Scientist: A tryptophan sits on a strand of our target, a DUF3846 domain-containing protein, close to a helix and a hydrophobic patch. The binder is an 80-residue minibinder.

The target sequence is: MRSLSKQPGEGWKVTEIQNELEPLQRAVGGHLESVSLWADACVLCNEEGRIKGMPYNTTICGVSFVGPILIVGTAGEDFSDLTEQQEHALRAMGVVV

The starting design is: RRLRVDEDVLDAIRRAELREEGPFRYRVIIYTDDDGDEWNIVAFIDEDGNATLYVRLLPAADPDERPPFGMQTYRVRLAR

Predicted starting complex, target first:
Amino acid sequence: MRSLSKQPGEGWKVTEIQNELEPLQRAVGGHLESVSLWADACVLCNEEGRIKGMPYNTTICGVSFVGPILIVGTAGEDFSDLTEQQEHALRAMGVVV
Amino acid sequence: RRLRVDEDVLDAIRRAELREEGPFRYRVIIYTDDDGDEWNIVAFIDEDGNATLYVRLLPAADPDERPPFGMQTYRVRLAR
Repeated sequence: MRSLSKQPGEGWKVTEIQNELEPLQRAVGGHLESVSLWADACVLCNEEGRIKGMPYNTTICGVSFVGPILIVGTAGEDFSDLTEQQEHALRAMGVVV
Repeated sequence: RRLRVDEDVLDAIRRAELREEGPFRYRVIIYTDDDGDEWNIVAFIDEDGNATLYVRLLPAADPDERPPFGMQTYRVRLAR
């Protein structure tokens, strides 16, 4: 599954990740939380990242995220590939630097 | 909150510089609506003159008016 990945203090990277609960939870460092970015994409993060004191990562559309995060596509209730056009939109908007 | 995409919005997009990167042809603007709200708009243009718009409301100066998290998409006819 194509995604954008960002670690605290690092830039955004395009990465491939298995669309399964365990790999996704390992990538964010704990229990998975999804925050809808628009109708067909979301941010994945650690549900307990603030309680666990994870470092600040980035702010997206006025919302601060801590710990490792991903941006993935969505289709209904499923995660899906983040498309190249979606990635390009995020970069052109300055959401992804 | 949702931007009304009317001819004023479309005209503003048409005036922006066309950018090309790989397979993508697109325009980027900040549009100020009649209420004074600012919107970031990215328009990807296809060969038929249609466009997909990605639209985000930018933060206001009023601390009580937090913009909604997320972005909106539209499918529009951009060519005249």

Colleague: That is target Trp38, touched by binder Tyr54 and Met71. The binder's sheet lies against the target helix carrying Gln85, His88 and Ala89, while binder Phe69 reaches from a loop into the patch. Every structure and binding effect here comes from computational prediction, not measurement. We compare each mutant with the best design so far, the reference.

Scientist: Binder Gly70, in that loop, grazes target Leu37 and Cys61. True or false: with arginine in place of Gly70, the binder no longer binds as well as the reference.

Colleague: True, it is predicted to bind less well. The arginine rests against target Leu37 and Trp38, so the contacts don't explain the loss.

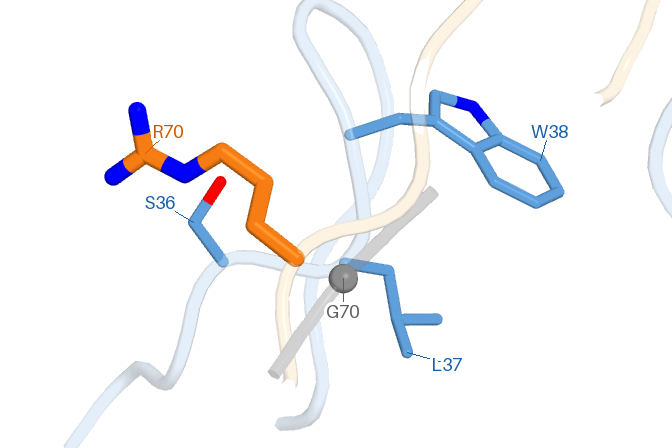
Arginine (orange) in place of binder Gly70 (gray), with target Ser36, Leu37 and Trp38 (blue). Each close-up shows one of several predicted models, with close polar atoms joined by dashes; the text goes by what most predictions agree on, which may be fewer bonds.

Scientist: Take lysine in place of Glu21, arginine in place of Thr52 and isoleucine in place of Tyr54, all on binder strands. Glu21 hydrogen-bonds to target His88, and Thr52 brushes target Gln85. Tyr54 touches target Trp38 and Ala89 and hydrogen-bonds to Gln85. The consequence?

Colleague: Decline, and a large predicted one. No reliable binding pose emerges, and this mutant alone cannot apportion the blame.

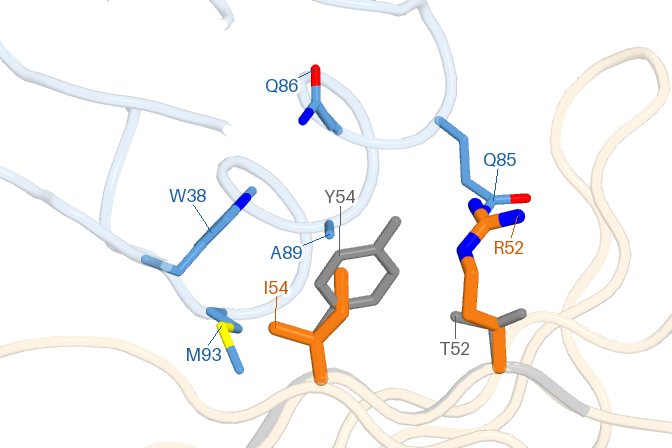
Isoleucine in place of Tyr54 and arginine in place of Thr52, overlaid on the earlier pose near target Trp38 and Gln85.

Scientist: Does tyrosine in place of Gly70, the binder's barely engaged loop residue, disrupt association?

Colleague: Yes, modelled association suffers. The ring only skims target Ser36 and Leu37, apparently adding bulk without useful packing.

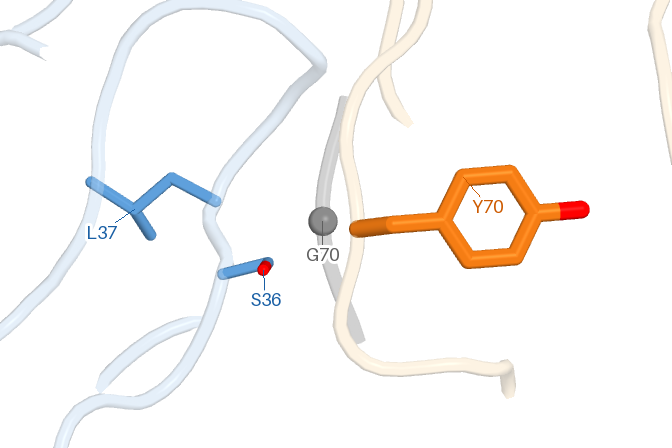
Tyrosine in place of Gly70, beside target Ser36 and Leu37.

Scientist: Would aspartate in place of Tyr54, between target Trp38 and the helix, make a stronger or weaker candidate?

Colleague: Far weaker, the prediction suggests, with no dependable pose. A short, charged side chain probably cannot replace the ring's packing.

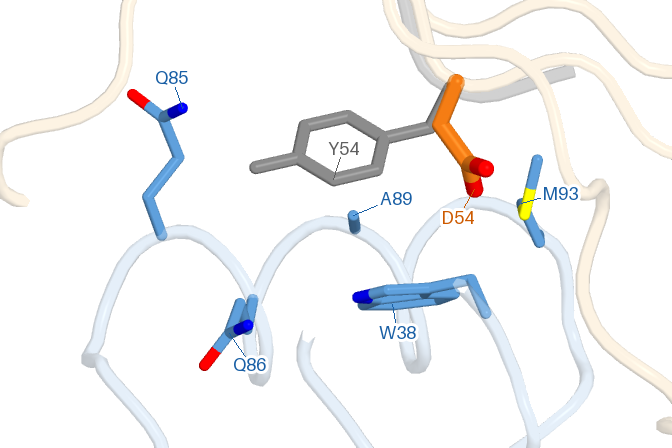
Aspartate in place of Tyr54, overlaid on the earlier pose near target Trp38, Gln85 and Ala89.

Scientist: Phe24, on the binder's second strand, lies against target Glu84, Gln85 and His88. Does tyrosine in place of Phe24 bring stronger binding?

Colleague: No, predicted binding weakens. Tyrosine keeps those neighbours and adds a hydrogen bond to the Gln85 backbone, which may not repay the cost of stripping water from its hydroxyl.

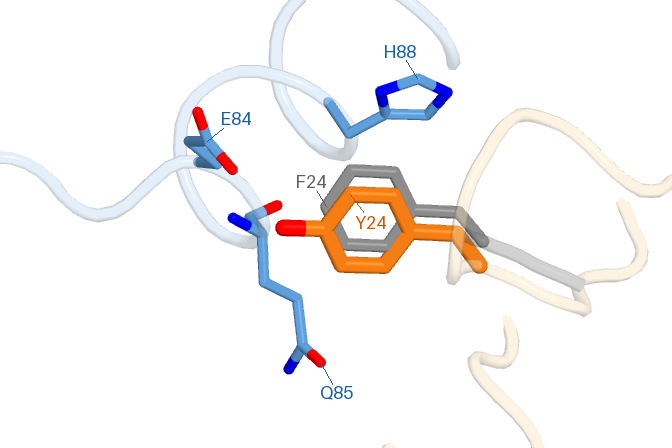
Tyrosine in place of Phe24, with target Glu84, Gln85 and His88.

Scientist: True or false: valine in place of Tyr54, removing the ring beside target Trp38, leaves binding poorer.

Colleague: True, far poorer in the prediction, and the pose is uncertain. Hydrophobicity alone seems insufficient without tyrosine's reach or hydroxyl.

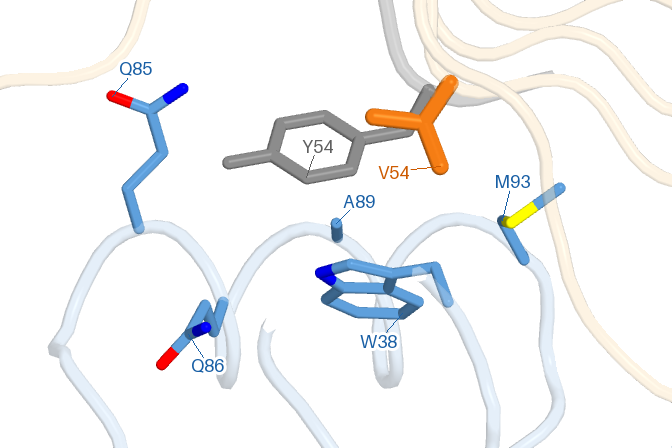
Valine in place of Tyr54, with target Trp38, Gln85 and Ala89.

Scientist: Phe44, on the binder's third strand, contacts target Gln85, His88 and Ala89. A verdict on tyrosine in place of Phe44?

Colleague: Improvement, as computed, so this becomes the reference. The ring keeps its contacts and gains hydrogen bonds to target His88 and the Ala89 backbone, though binder Glu21 stops packing against His88. This hydroxyl seems to find well-placed partners.

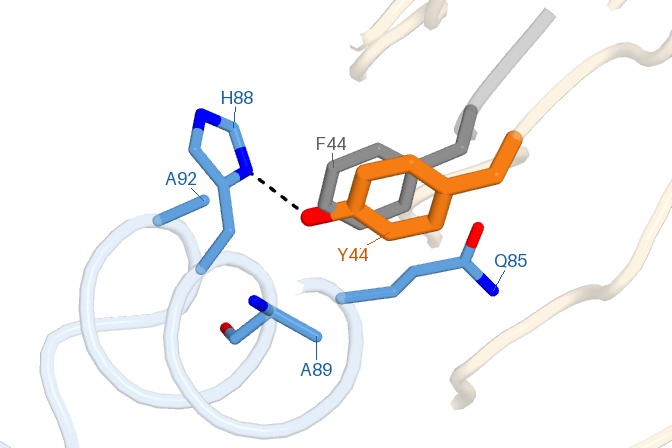
Tyrosine in place of Phe44, with target Gln85, His88 and Ala89.

Scientist: On this reference, does arginine in place of Gly70, which grazes target Leu37 and Cys61, disrupt association?

Colleague: No, predicted association is promoted, and the arginine is carried forward. It only brushes target Ser36 and Leu37, but binder Tyr54 gains packing with target Gln85, and binder Met71 with target Cys61. The same mutation hurt earlier, so its benefit may be indirect and depend on binder Tyr44.

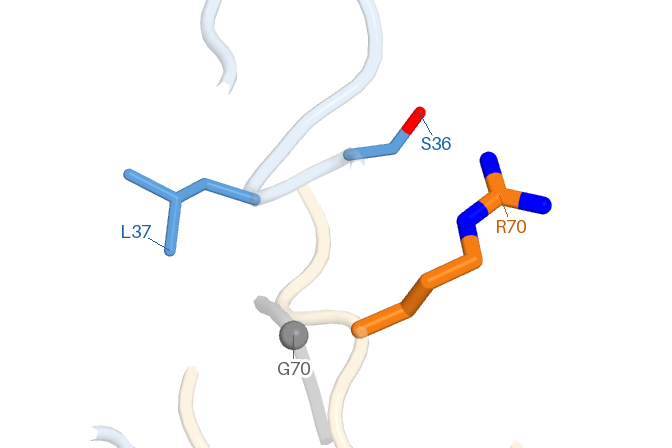
Arginine in place of Gly70, beside target Ser36 and Leu37.

Scientist: Binder Pro23, in a loop, has no steady target contact. Is the mutant with arginine in place of Pro23 a stronger or weaker candidate?

Colleague: Weaker, it seems from the prediction. Arginine forms a salt bridge with target Glu84, but the packing just gained by binder Tyr54 and Met71 disappears, perhaps outweighing it.

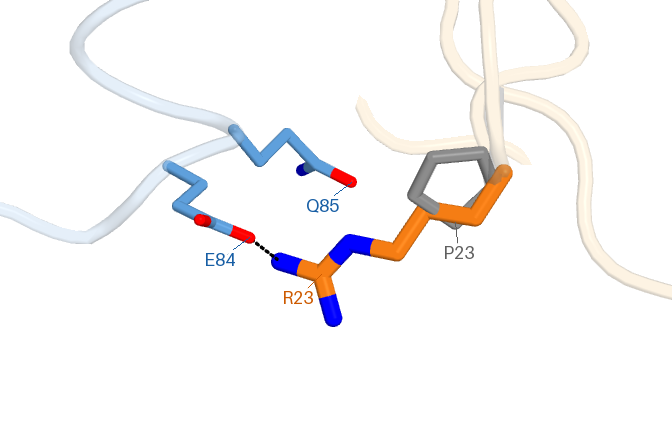
Arginine in place of Pro23, with target Glu84 and Gln85.

Scientist: Arg56, on the binder's fourth strand, touches target Cys61 and Val95 and hydrogen-bonds to the Met93 backbone. Does glutamine in place of Arg56 strengthen binding?

Colleague: No, computed binding weakens. Glutamine touches Cys61 and Met93 but loses Val95 and the hydrogen bond, probably for lack of reach. Other contacts around Met93 reshuffle, and binder Phe69 loses target Phe65.

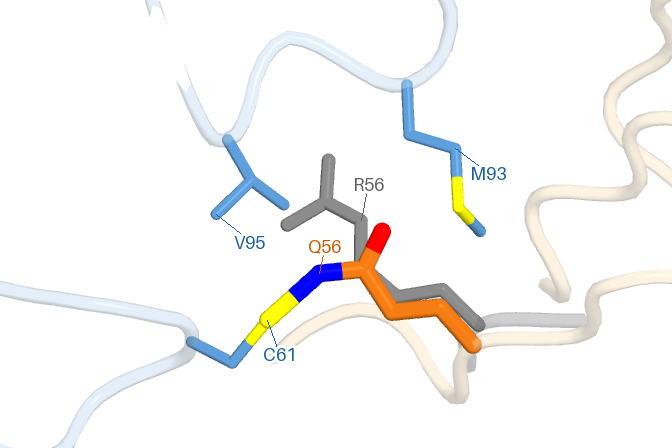
Glutamine in place of Arg56, with target Cys61, Met93 and Val95.

Scientist: Binder loop residue Met71 pairs backbones with target Leu37 and nestles against Leu37, Trp38 and Cys61. True or false: arginine in place of Met71 falls short of the reference.

Colleague: True, it is predicted to bind far less well. Arginine keeps Trp38 and forms a salt bridge with target Asp40, but gives up Leu37, backbone bond included, and Cys61. The charge probably draws it away from the hydrophobic surface.

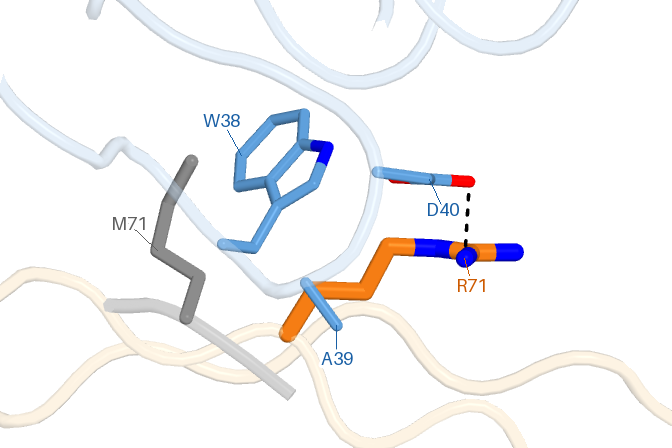
Arginine in place of Met71, with the old binder overlaid on the new pose near target Trp38, Ala39 and Asp40.

Scientist: Binder Pro68, in the same loop, scarcely reaches target Cys61. What follows from alanine in place of Pro68?

Colleague: Decline, by prediction. Alanine makes the same faint contact, so proline's stiffness may help shape the loop.

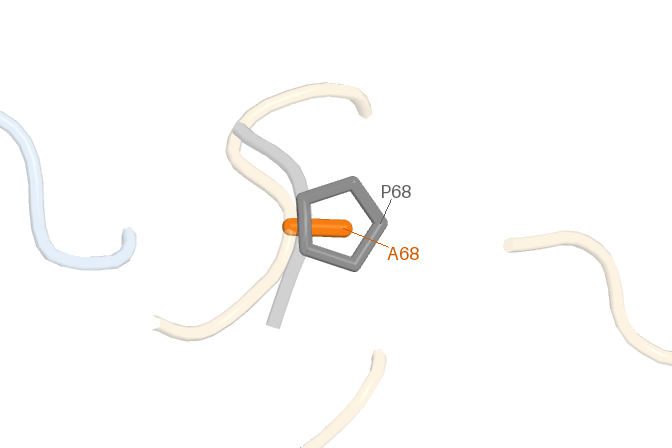
Alanine in place of Pro68, with no target residue near enough to draw.

Scientist: Val55, on the binder's fourth strand, lightly touches target Trp38 and Met93. Does glutamate in place of Val55 disrupt association?

Colleague: Yes, association is expected to weaken. Those light contacts persist, while binder Val42 shifts from target Ala92 to Met93. Valine may simply suit a strand better.

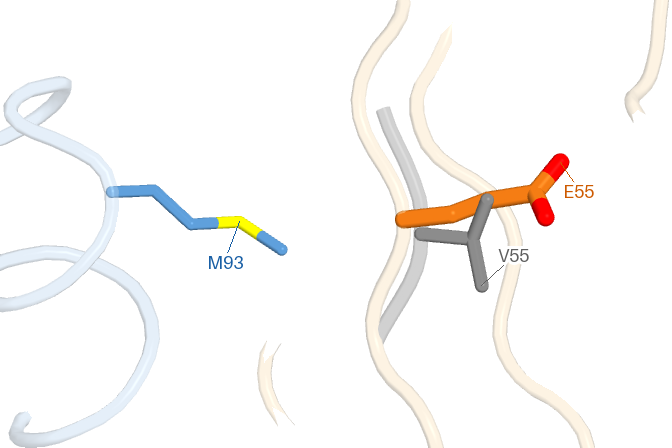
Glutamate in place of Val55, near target Met93.

Scientist: Consider valine in place of Ile13 in the binder's helix, arginine in place of Pro23 in a loop, and arginine in place of Pro59 on the fourth strand. None of the originals steadily contacts the target. Stronger or weaker?

Colleague: Stronger, the prediction suggests, and all three join the reference. Only Arg23 reaches the target, forming a salt bridge with Glu84. Binder Val42 also gains target Met93, while binder Tyr54 loses packing with target Gln85. Since Arg23 alone hurt, no single mutation can take the credit.

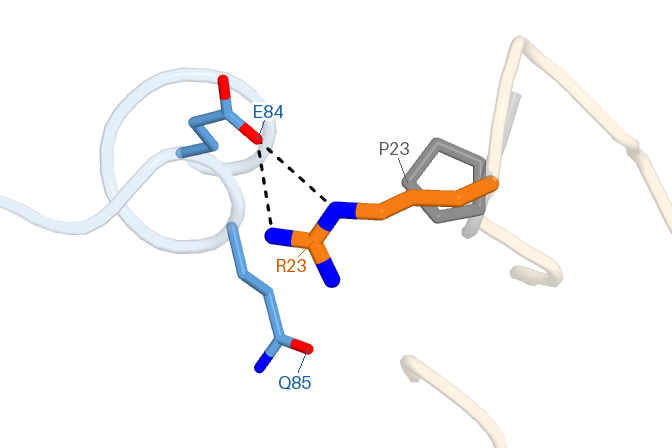
Arginine in place of Pro23, beside target Glu84 and Gln85.

Scientist: Binder Tyr44 lies against target Gln85, His88 and Ala89, hydrogen-bonding to the latter two. Does phenylalanine in place of Tyr44 give stronger binding?

Colleague: No, modelled binding weakens. The ring's packing survives but its hydrogen bonds vanish, which again points to the hydroxyl's value.

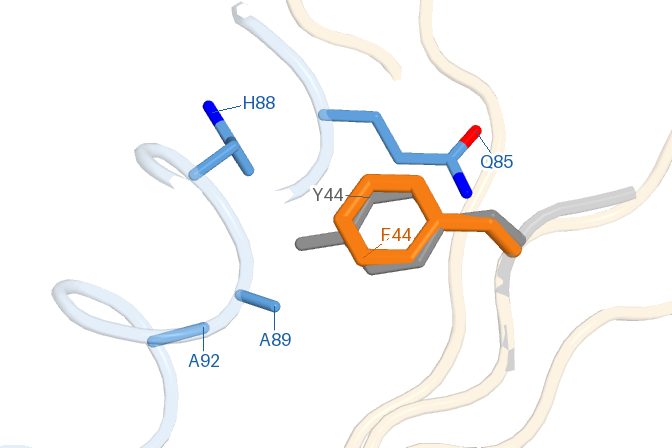
Phenylalanine in place of Tyr44, with target Gln85, His88 and Ala89.

Scientist: Binder Arg70 now hydrogen-bonds to target Ser36 and leans on Trp38. True or false: lysine in place of Arg70 reduces binding.

Colleague: True, as predicted. Lysine keeps the charge and the Trp38 contact but loses the hydrogen bond, suggesting that arginine's guanidinium group matters in this reference.

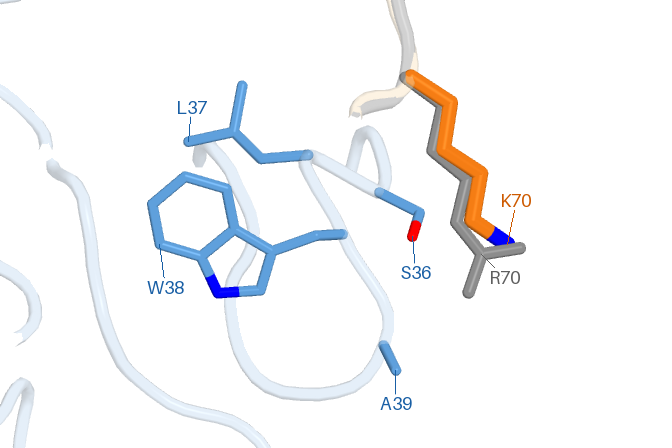
Lysine in place of Arg70, with target Ser36 and Trp38.

Scientist: And a verdict on methionine in place of Arg70, beside those same target residues?

Colleague: Decline, computationally. Methionine only skims target Ser36, Leu37 and Trp38, and its inability to donate that hydrogen bond probably contributes.

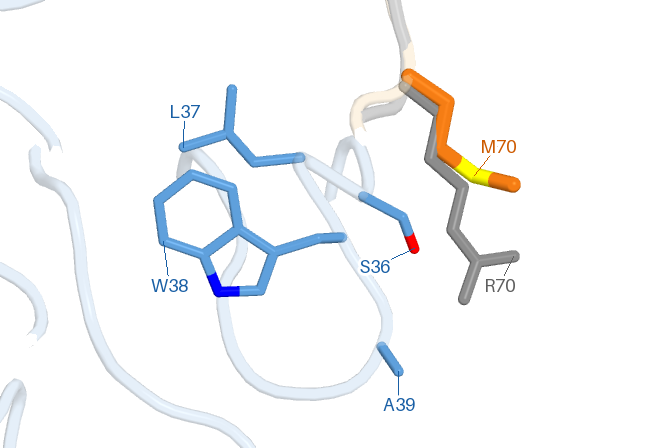
Methionine in place of Arg70, with target Ser36, Leu37 and Trp38.

Scientist: Binder Tyr54 still touches target Trp38 and Ala89 and hydrogen-bonds to Gln85. Does aspartate in place of Tyr54 disrupt association in this reference?

Colleague: Yes, severely, according to the prediction. Aspartate retains only Ala89, and binder Thr73 also loses target Trp38. The gains elsewhere apparently cannot make up for this tyrosine.

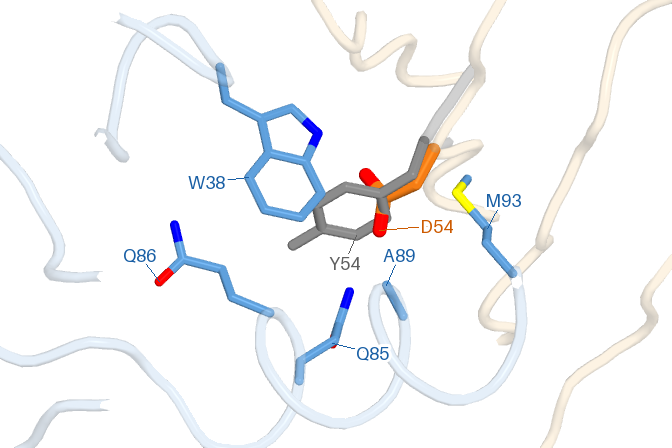
Aspartate in place of Tyr54, with target Trp38, Gln85 and Ala89.

Scientist: Which design comes out best overall?

Colleague: The one carrying Val13, Arg23, Tyr44, Arg59 and Arg70. It is predicted to bind far better than the start, with a confidently modelled interface.

Its sequence is: RRLRVDEDVLDAVRRAELREEGRFRYRVIIYTDDDGDEWNIVAYIDEDGNATLYVRLLRAADPDERPPFRMQTYRVRLAR

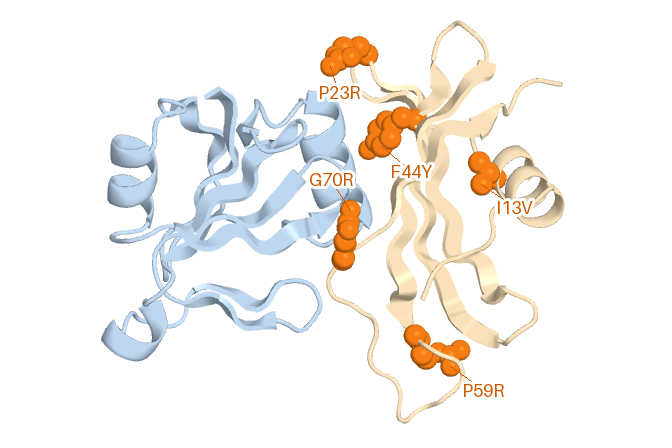
The final complex, with the target pale blue, the binder pale orange and the changed side chains as orange spheres.

Scientist: So what does this target want from a binder?

Colleague: Along the target helix, the predictions favor aromatic rings, with hydroxyls only at particular sites. Binder Tyr44 bonds to target His88 and Ala89, and binder Tyr54 spans target Trp38 and Gln85, whereas position 24 prefers phenylalanine to tyrosine.

On the hydrophobic patch, they favor binder Met71 against target Leu37 and the long Arg56 reaching target Val95. Binder Phe69 packs broadly there too, though no mutant tests it. Arginine at binder position 70 helps only once Tyr44 is present, and at 23 only alongside its companion mutations.

They disfavor small or acidic residues at binder position 54, arginine at 71, glutamate at 55 and alanine at 68. A new salt bridge or hydrogen bond does not guarantee better predicted binding, especially when existing packing is lost.